# A nanobody against a thiamine-binding domain protein

Target sequence: MSFMTLVSMTPLEEGESVSQHVAKVVDVVDQSGLPYVITPMGTIIESKTWDEVMTVLKQGFMKMKEECSRISISIKIDYREGKNSRMKAKIESLEQKLGKELHKID

Starting nanobody sequence: QVQLQESGGGLVQAGGSLRLSCAVSGITFSDYSYYWYRQAPGKQRELVAIISRDGLTVYADSAKGRFTISRDNTKNTVYLQMDNLKPEDTAVYYCNAKYNFEDYWGQGTQVTVSS

Structure prediction before any mutation:
């Protein structure tokens, strides 16, 4: 079982550096030990259980809430039964269907 | 040959305390985050607590205020201190180590809380 979660957690604060607050949330994800990839549009996290990823996201929210009063959270979850390491597998499937190597972020 | 060996389980009366230990070998202990899970008979395995590489802790609602997760990087051991135990805490408790795609499990230790 796997959950591939794209999350964007952004403060809607006037006059404060958004990147500093986002960095604290990214650190929570890194410290969790779950596999993840940072992208310009958000963080992709892979987990084997619902509870793993939702607990980590809650911790990230609580960290941002310490200094931010308005927070926008966008979460998209792709669940697939019986698969692991899906971030790599999805890219490989597209390359096989196209018969060529695609540009990708390492 | 990564090993996570849980110990400290047993039979305890309601209101009592137990301290579970998870001895870790075969990996660099300090690089991993550690999770405690439990599974009661006929139920799905549920998360109990997380301790990050830097020692930050997170608890499931059922454990908050009663359980404490900790780690000792010098002894390569993770602990779960369980206080004010209730019959509904009866379960097999599992230690789990995570780092990126690495995901290692212990064999579990039985905790039984009698009324």
């Amino acid at each position: 079982m796997s959950f591939m979660t794209l999350v964007s957690m952004t403060p809607l604060e006037e006059g404060e550096s958004v990147s500093q607050h986002v960095a604290k949330v990214v650190d929570v994800v890194d410290q969790s030990g779950l596999p993840y990839v940072i992208t310009p549009m958000g963080t992709i996290i892979e987990s084997k259980t619902w509870d793993e990823v939702m607990t980590v996201l809650k911790q990230g929210f609580m960290k941002m809430k310490e200094e931010c009063s308005r927070i926008s959270i966008s979460i998209k979850i792709d669940y697939r039964e019986g698969k692991n390491s899906r971030m790599k597998a999805k890219i490989e499937s597209l390359e096989q269907k196209l018969g060529k190597e695609l540009h990708k972020i390492d | 040959q990564v090993q996570l060996q849980e110990s400290g389980g047993g039979l305890v009366q309601a209101g009592g305390s137990l301290r579970l230990s998870c001895a870790v070998s075969g990996i660099t202990f300090s690089d991993y985050s550690y999770y405690w899970y439990r599974q009661a008979p006929g139920k799905q395995r549920e998360l109990v607590a997380i301790i990050s590489r830097d020692g930050l802790t997170v608890y499931a609602d059922s454990a908050k205020g009663r359980f404490t997760i900790s780690r000792d990087n010098t002894k390569n051991t993770v602990y779960l201190q369980m206080d004010n135990l209730k019959p509904e805490d009866t379960a097999v408790y599992y230690c789990n180590a995570k780092y990126n795609f690495e995901d290692y499990w212990g064999q579990g230790t039985q905790v039984t809380v009698s009324s």

The target is a bacterial thiamine-binding protein domain-containing protein. Its site spans two helical stretches, Asp27 to Ser32 and Asp51 to Lys63, together with the Gly33 to Pro35 loop and nearby Glu46, Lys48, Ser85 and Met87. The binder meets this surface with its three complementarity-determining regions (CDRs) and part of its framework. Numbering is sequential along each chain and follows no antibody scheme. All structures and binding effects here come from computation rather than experiment.

Each variant is made from, and compared with, the best design so far, called the parent.

## 1. Y99E and F101Y

With Y99E and F101Y, the predicted interface is better than the parent's. In CDR3, Tyr101 keeps the phenylalanine's packing against target Pro35 and Ser85, gives up Met87, and adds a hydrogen bond to Glu46. Binder residue 99 only grazes target Gly33 in either form. The new hydroxyl is a plausible cause, although neither mutation is tested alone. Both are carried forward.

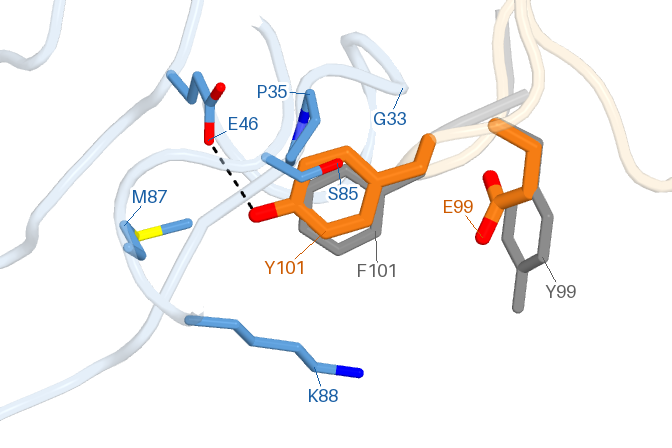
F101Y and Y99E near target Gly33, Pro35, Glu46 and Ser85, with old side chains gray, new ones orange and target residues blue. Dashes in these pictures mark polar contacts in a single prediction; only those that persist from model to model count as bonds in the text.

## 2. N100F and D103W

In the models, N100F with D103W appears to compromise binding severely. Binder Phe100 retains the backbone hydrogen bond to target Gly33 and adds packing against Pro35 and Tyr36. Binder Trp103 lies against target Pro35 and Lys48, but the aspartate's salt bridge to Lys48 is gone. The added aromatic surface may be a poor exchange for that charge pair.

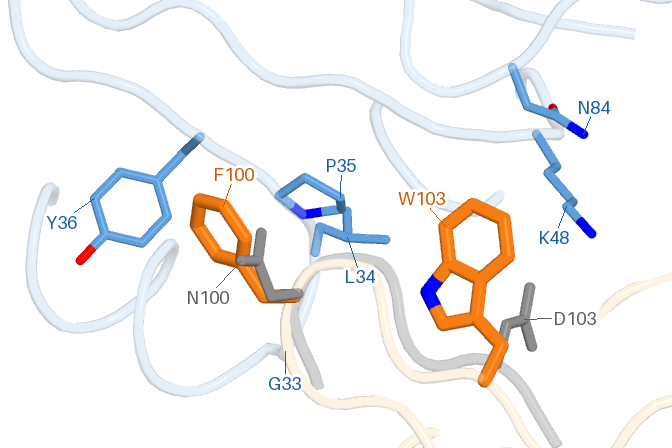
N100F and D103W beside target Gly33, Pro35, Tyr36 and Lys48.

## 3. R53Y and Y101V

If R53Y and Y101V are made, binding is expected to be far poorer. The parent's Arg53, in CDR2, forms a salt bridge and a hydrogen bond with target Asp30, while its Tyr101 reaches target Glu46. The variant cannot be placed reliably, so blaming the missing charge and ring is an inference.

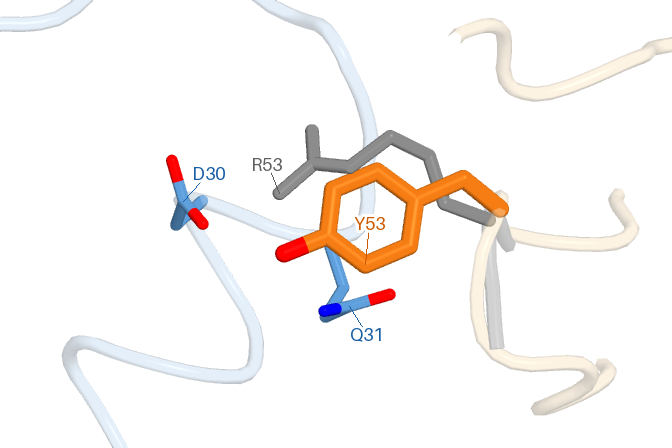
R53Y near target Asp30 and Gln31, with the variant laid onto the parent's pose.

## 4. S52F

The S52F variant shows better predicted binding. In CDR2, Ser52 touches only target Gln31, whereas Phe52 lies against Val28, Gln31, Ser32 and Gln59. The ring thus spans both helices, probably filling space that serine leaves open. This variant becomes the parent.

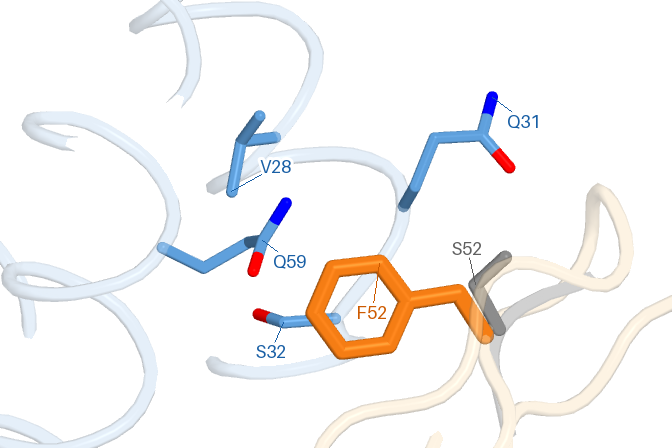
S52F among target Val28, Gln31, Ser32 and Gln59.

## 5. N100H and Y101D

After N100H and Y101D, the nanobody is predicted to bind more loosely. Its His100 keeps the backbone bond to target Gly33 and also touches Pro35. Its Asp101, however, makes no lasting contact where tyrosine meets target Pro35, Glu46 and Ser85. A short acid seems ill suited to a position facing proline and glutamate.

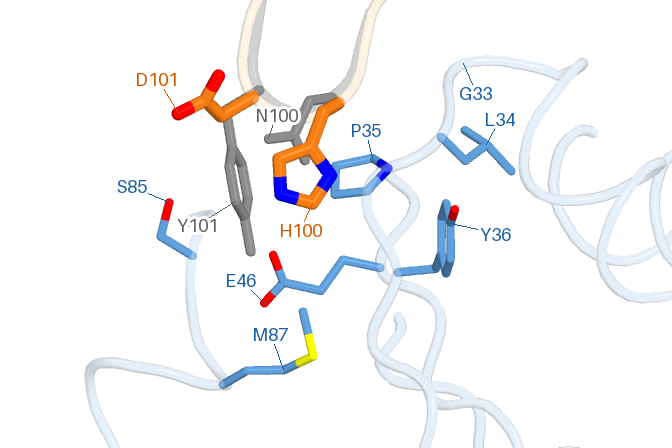
N100H and Y101D near target Gly33, Pro35, Glu46 and Ser85.

## 6. D54A and N100D

The computed interface for D54A with N100D is far worse than the parent's. The binder adopts a different pose, in which its Ala54 forms a backbone bond with target Ser32. Its Asp100 bonds to target Ser2, and the link to Gly33 disappears. The contacts do not reveal which mutation drives the move.

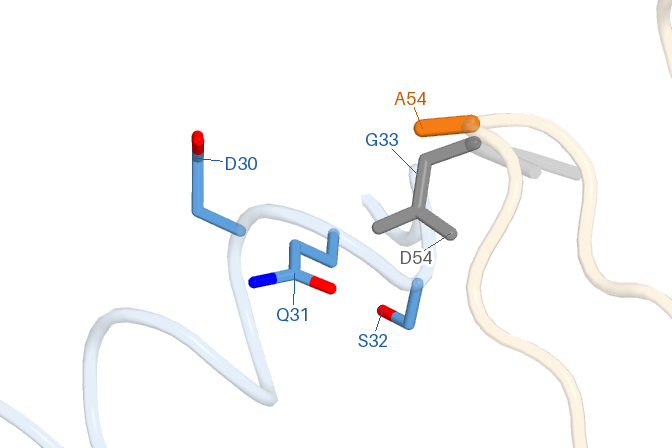
D54A near target Asp30 to Gly33, with the parent laid onto the new pose.

## 7. Y35P and K98V

Y35P with K98V appears to weaken modelled binding. In CDR1, Pro35 lacks the tyrosine's hydrogen bond to the backbone of target Ser32. In CDR3, Val98 still touches target Gly33 but loses the lysine's packing against Leu34 and its salt bridge to Glu52. Both replacements probably lack the necessary reach and polarity.

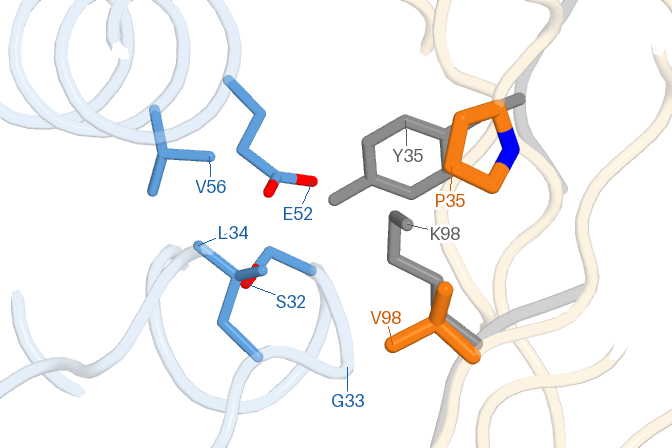
K98V and Y35P near target Ser32, Gly33, Leu34 and Glu52.

## 8. D54P and L56I

If D54P and L56I are introduced, predicted binding is poorer. Binder Pro54 still rests against target Gln31, but the backbone hydrogen bond to it is lost, consistent with proline having no amide hydrogen. Binder Ile56 only brushes target Gln59, against which leucine packs. Either loss could matter.

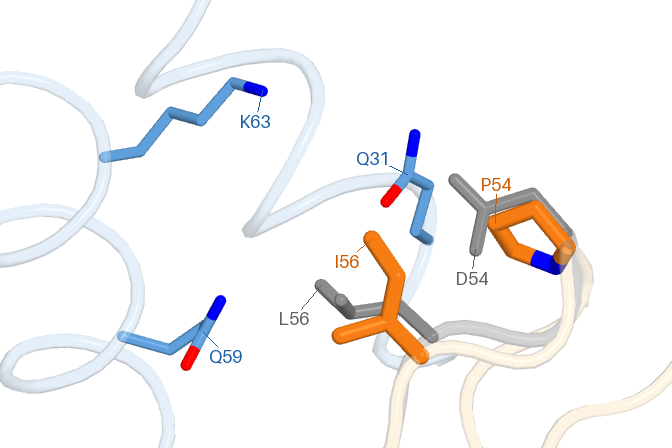
D54P and L56I beside target Gln31, Gln59 and Lys63.

## 9. Y35R and F52N

The variant with Y35R and F52N shows much poorer computed binding. Binder Arg35 keeps the bond to target Ser32 and gains a salt bridge to Glu52, but binder Lys98 loses its own bridge to that residue. Binder Asn52 bonds to target Gln59 while giving up Val28. The pair seems to sacrifice aromatic packing while merely swapping one salt bridge for another.

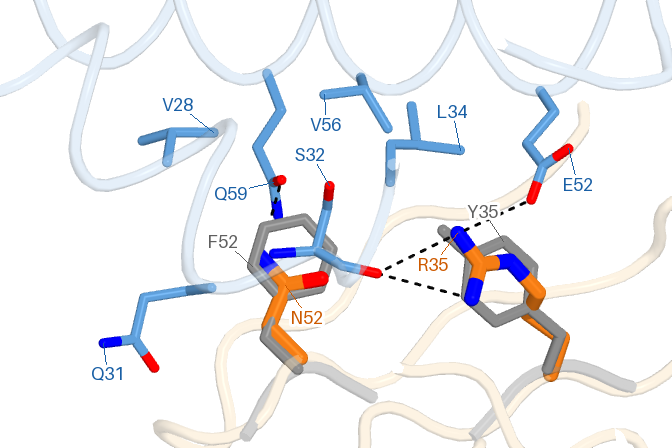
F52N and Y35R among target Val28, Ser32, Glu52 and Gln59.

## 10. D54R and Y101F

After D54R and Y101F, the nanobody is expected to bind far more loosely. Its Arg54 gains a salt bridge to target Asp27 but loses the backbone bond to Gln31. Its Phe101 packs against target Pro35 and Met87, with no hydroxyl to offer Glu46. The new charge pair apparently cannot offset these losses.

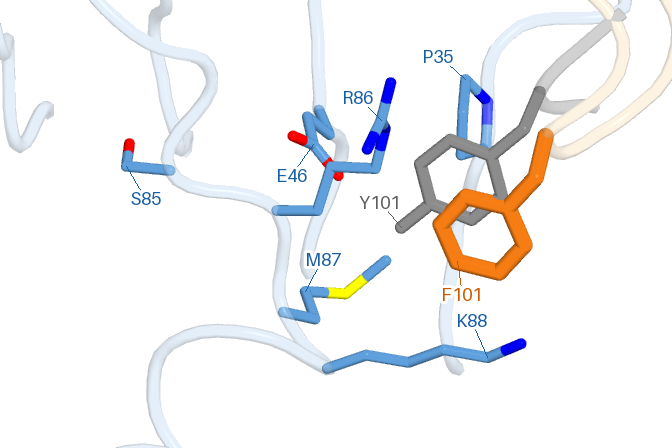
Y101F near target Pro35, Glu46, Ser85 and Met87.

## 11. D54Y and Y101R

With D54Y and Y101R, the predicted interface is much worse than the parent's. One mutation adds bulk at a position beside target Gln31, and the other replaces the ring lying against target Pro35 with a flexible cation. No dependable pose emerges, leaving the cause unresolved.

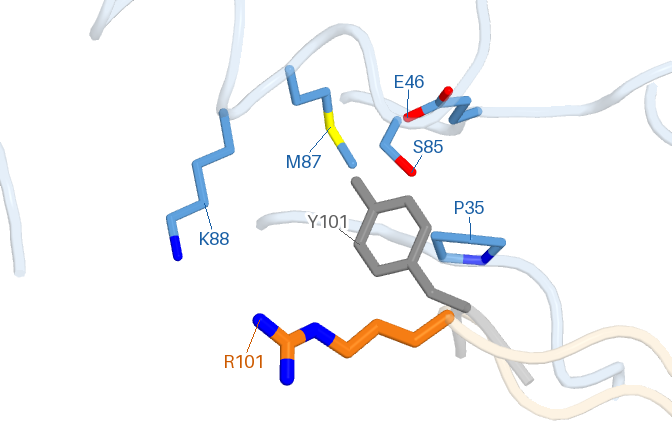
Y101R near target Pro35, Glu46 and Ser85, with the variant overlaid on the parent's pose.

## 12. D103E

In the models, D103E appears neutral. Binder Glu103 preserves the salt bridge to target Lys48 and adds some packing against it, suggesting that either acid can serve. The parent keeps Asp103.

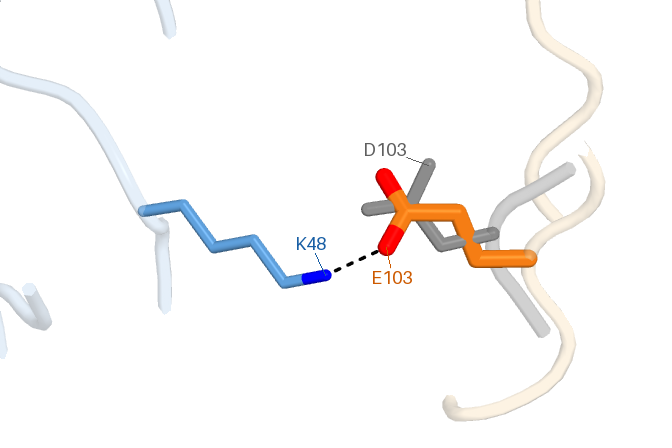
D103E beside target Lys48.

## 13. D54N

If D54N is made, binding is expected to be comparable. Binder Asn54 removes a negative charge near target Asp27 while retaining the packing and backbone bond with Gln31. Repulsion between the two aspartates therefore seems to cost little, and the parent is unchanged.

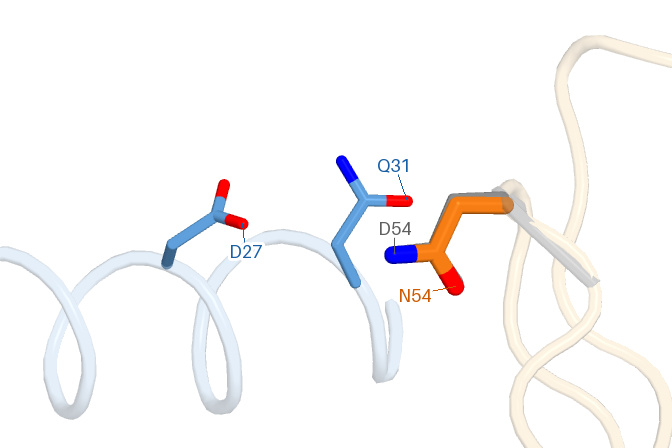
D54N beside target Asp27 and Gln31.

## 14. S33N and F52L

The variant with S33N and F52L shows far poorer predicted binding. The parent's Ser33, in CDR1, hydrogen-bonds to the backbone of target Ser32, and its Phe52 spans the helices. Asparagine may crowd the first position and leucine underfill the second, but the modelled placement is too uncertain to confirm either idea.

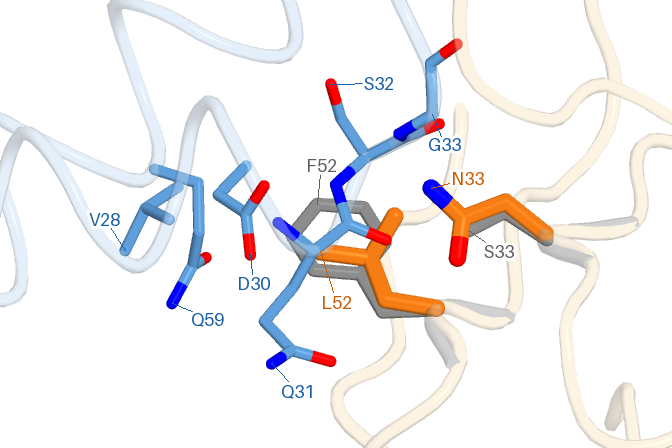
F52L and S33N near target Val28, Gln31, Ser32 and Gln59, with the variant laid onto the parent's pose.

## 15. L56D and V58T

After L56D and V58T, the nanobody is predicted to bind more tightly. Both CDR2 positions exchange nonpolar packing against target Gln59 for hydrogen bonds to it. Binder Asp56 also forms a salt bridge with target Lys63, while binder Thr58, similar in shape to valine, stays against target Thr55. Polar partners appear to suit this helix face, though the individual contributions are unknown. Both mutations enter the parent.

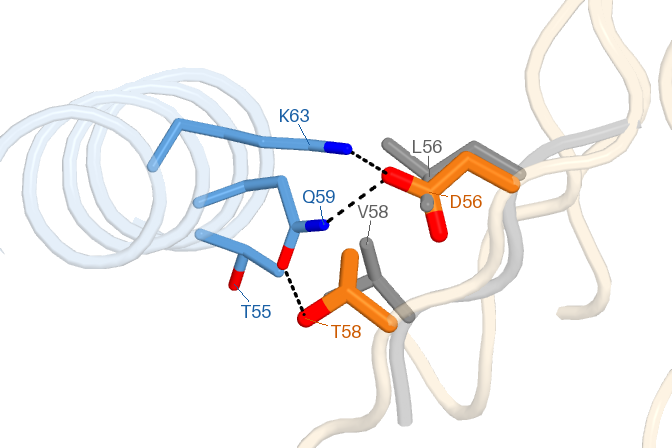
V58T and L56D alongside target Thr55, Gln59 and Lys63.

## 16. R53Y and K98R

The computed interface for R53Y with K98R is far worse than the parent's. Binder Arg53 and Lys98 form salt bridges in the parent with target Asp30 and Glu52, respectively. Like the earlier variant containing R53Y, this one has no trustworthy pose. That casts suspicion on losing Arg53, without clearing K98R.

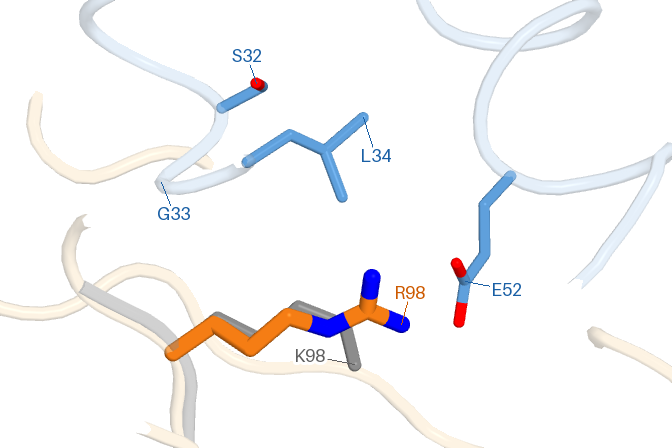
K98R near target Gly33, Leu34 and Glu52, with the variant overlaid on the parent's pose.

## 17. D54N

In the current parent, D54N appears neutral for modelled binding. Binder Asn54 again keeps its contacts with target Gln31 and removes the like charge near Asp27. Binder Asp56 and Thr58 lose their hydrogen bonds to target Gln59, with no evident net cost. The mutation is not retained.

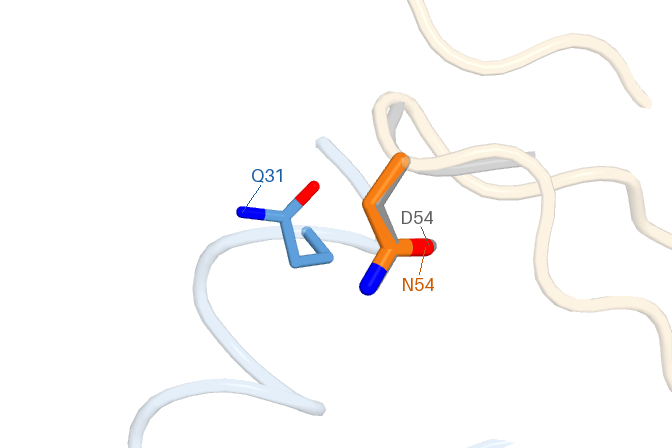
D54N beside target Gln31.

## 18. Y34F and D54N

If Y34F accompanies D54N, predicted binding is comparable to the parent's. Binder residue 34, in CDR1, makes no persistent target contact with either ring, so its hydroxyl seems dispensable. The other contacts change as with D54N alone, and neither mutation is kept.

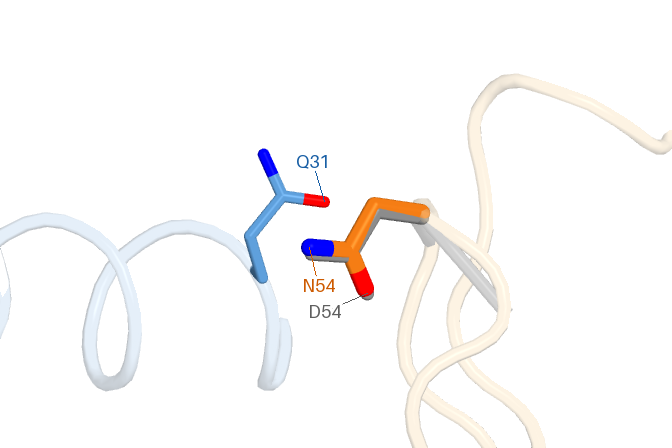
D54N in the double mutant, beside target Gln31.

## 19. N100G

The N100G variant shows essentially unchanged computed binding. Binder Gly100 makes the same backbone-to-backbone hydrogen bond with target Gly33 as asparagine does, suggesting that this contact needs no side chain. The parent keeps Asn100.

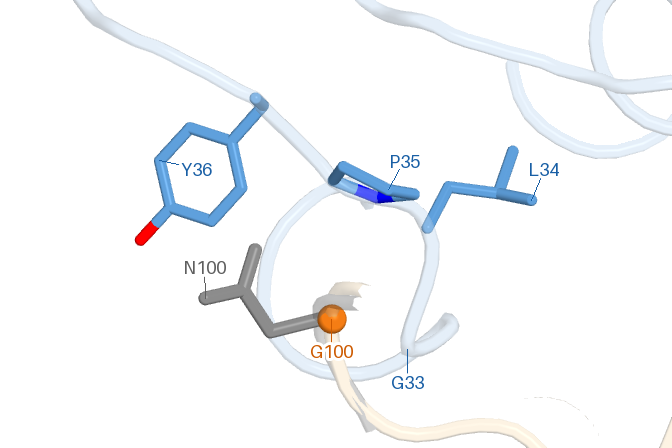
N100G beside target Gly33, Leu34, Pro35 and Tyr36.

## The resulting design

The best design overall carries S52F, L56D, V58T, Y99E and F101Y. It is predicted to bind far better than the starting nanobody, and its interface is modelled with confidence.

Final sequence: QVQLQESGGGLVQAGGSLRLSCAVSGITFSDYSYYWYRQAPGKQRELVAIIFRDGDTTYADSAKGRFTISRDNTKNTVYLQMDNLKPEDTAVYYCNAKENYEDYWGQGTQVTVSS

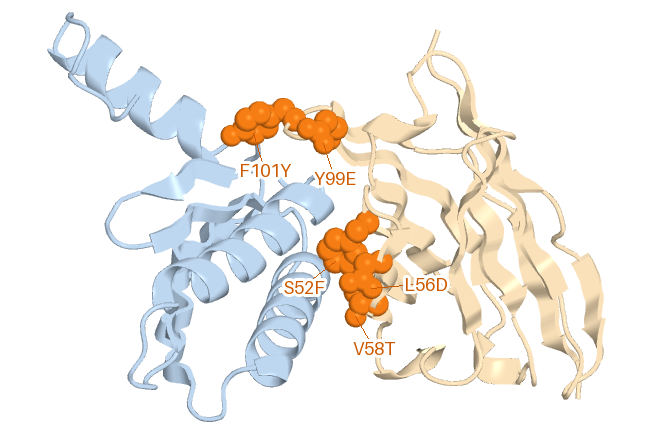
The final complex, with the target pale blue, the binder pale orange and side chains that differ from the start as orange spheres.

## What this target wants from a binder

The predictions favor two aromatic anchors surrounded by polar partners. Phenylalanine at binder position 52 spans the target's helices and is the only gain traced to a single mutation. Tyrosine at binder position 101 combines packing against target Pro35 with a hydrogen bond to Glu46.

Around these, the favored design pairs binder Arg53 with target Asp30, binder Lys98 with target Glu52, and either acid at binder position 103 with target Lys48. Binder Asp56 and Thr58 complement the polar face around target Gln59 and Lys63, while binder Ser33 and Tyr35 hold the backbone of target Ser32. Most of these preferences are inferred from paired mutations.

At binder positions 54 and 100, the models favor preserving the backbone bonds to target Gln31 and Gly33, and they tolerate asparagine and glycine, respectively. They disfavor combinations that put proline at hydrogen-bonding positions, remove an aromatic anchor, or gain bulk or a new salt bridge at the expense of established polar contacts.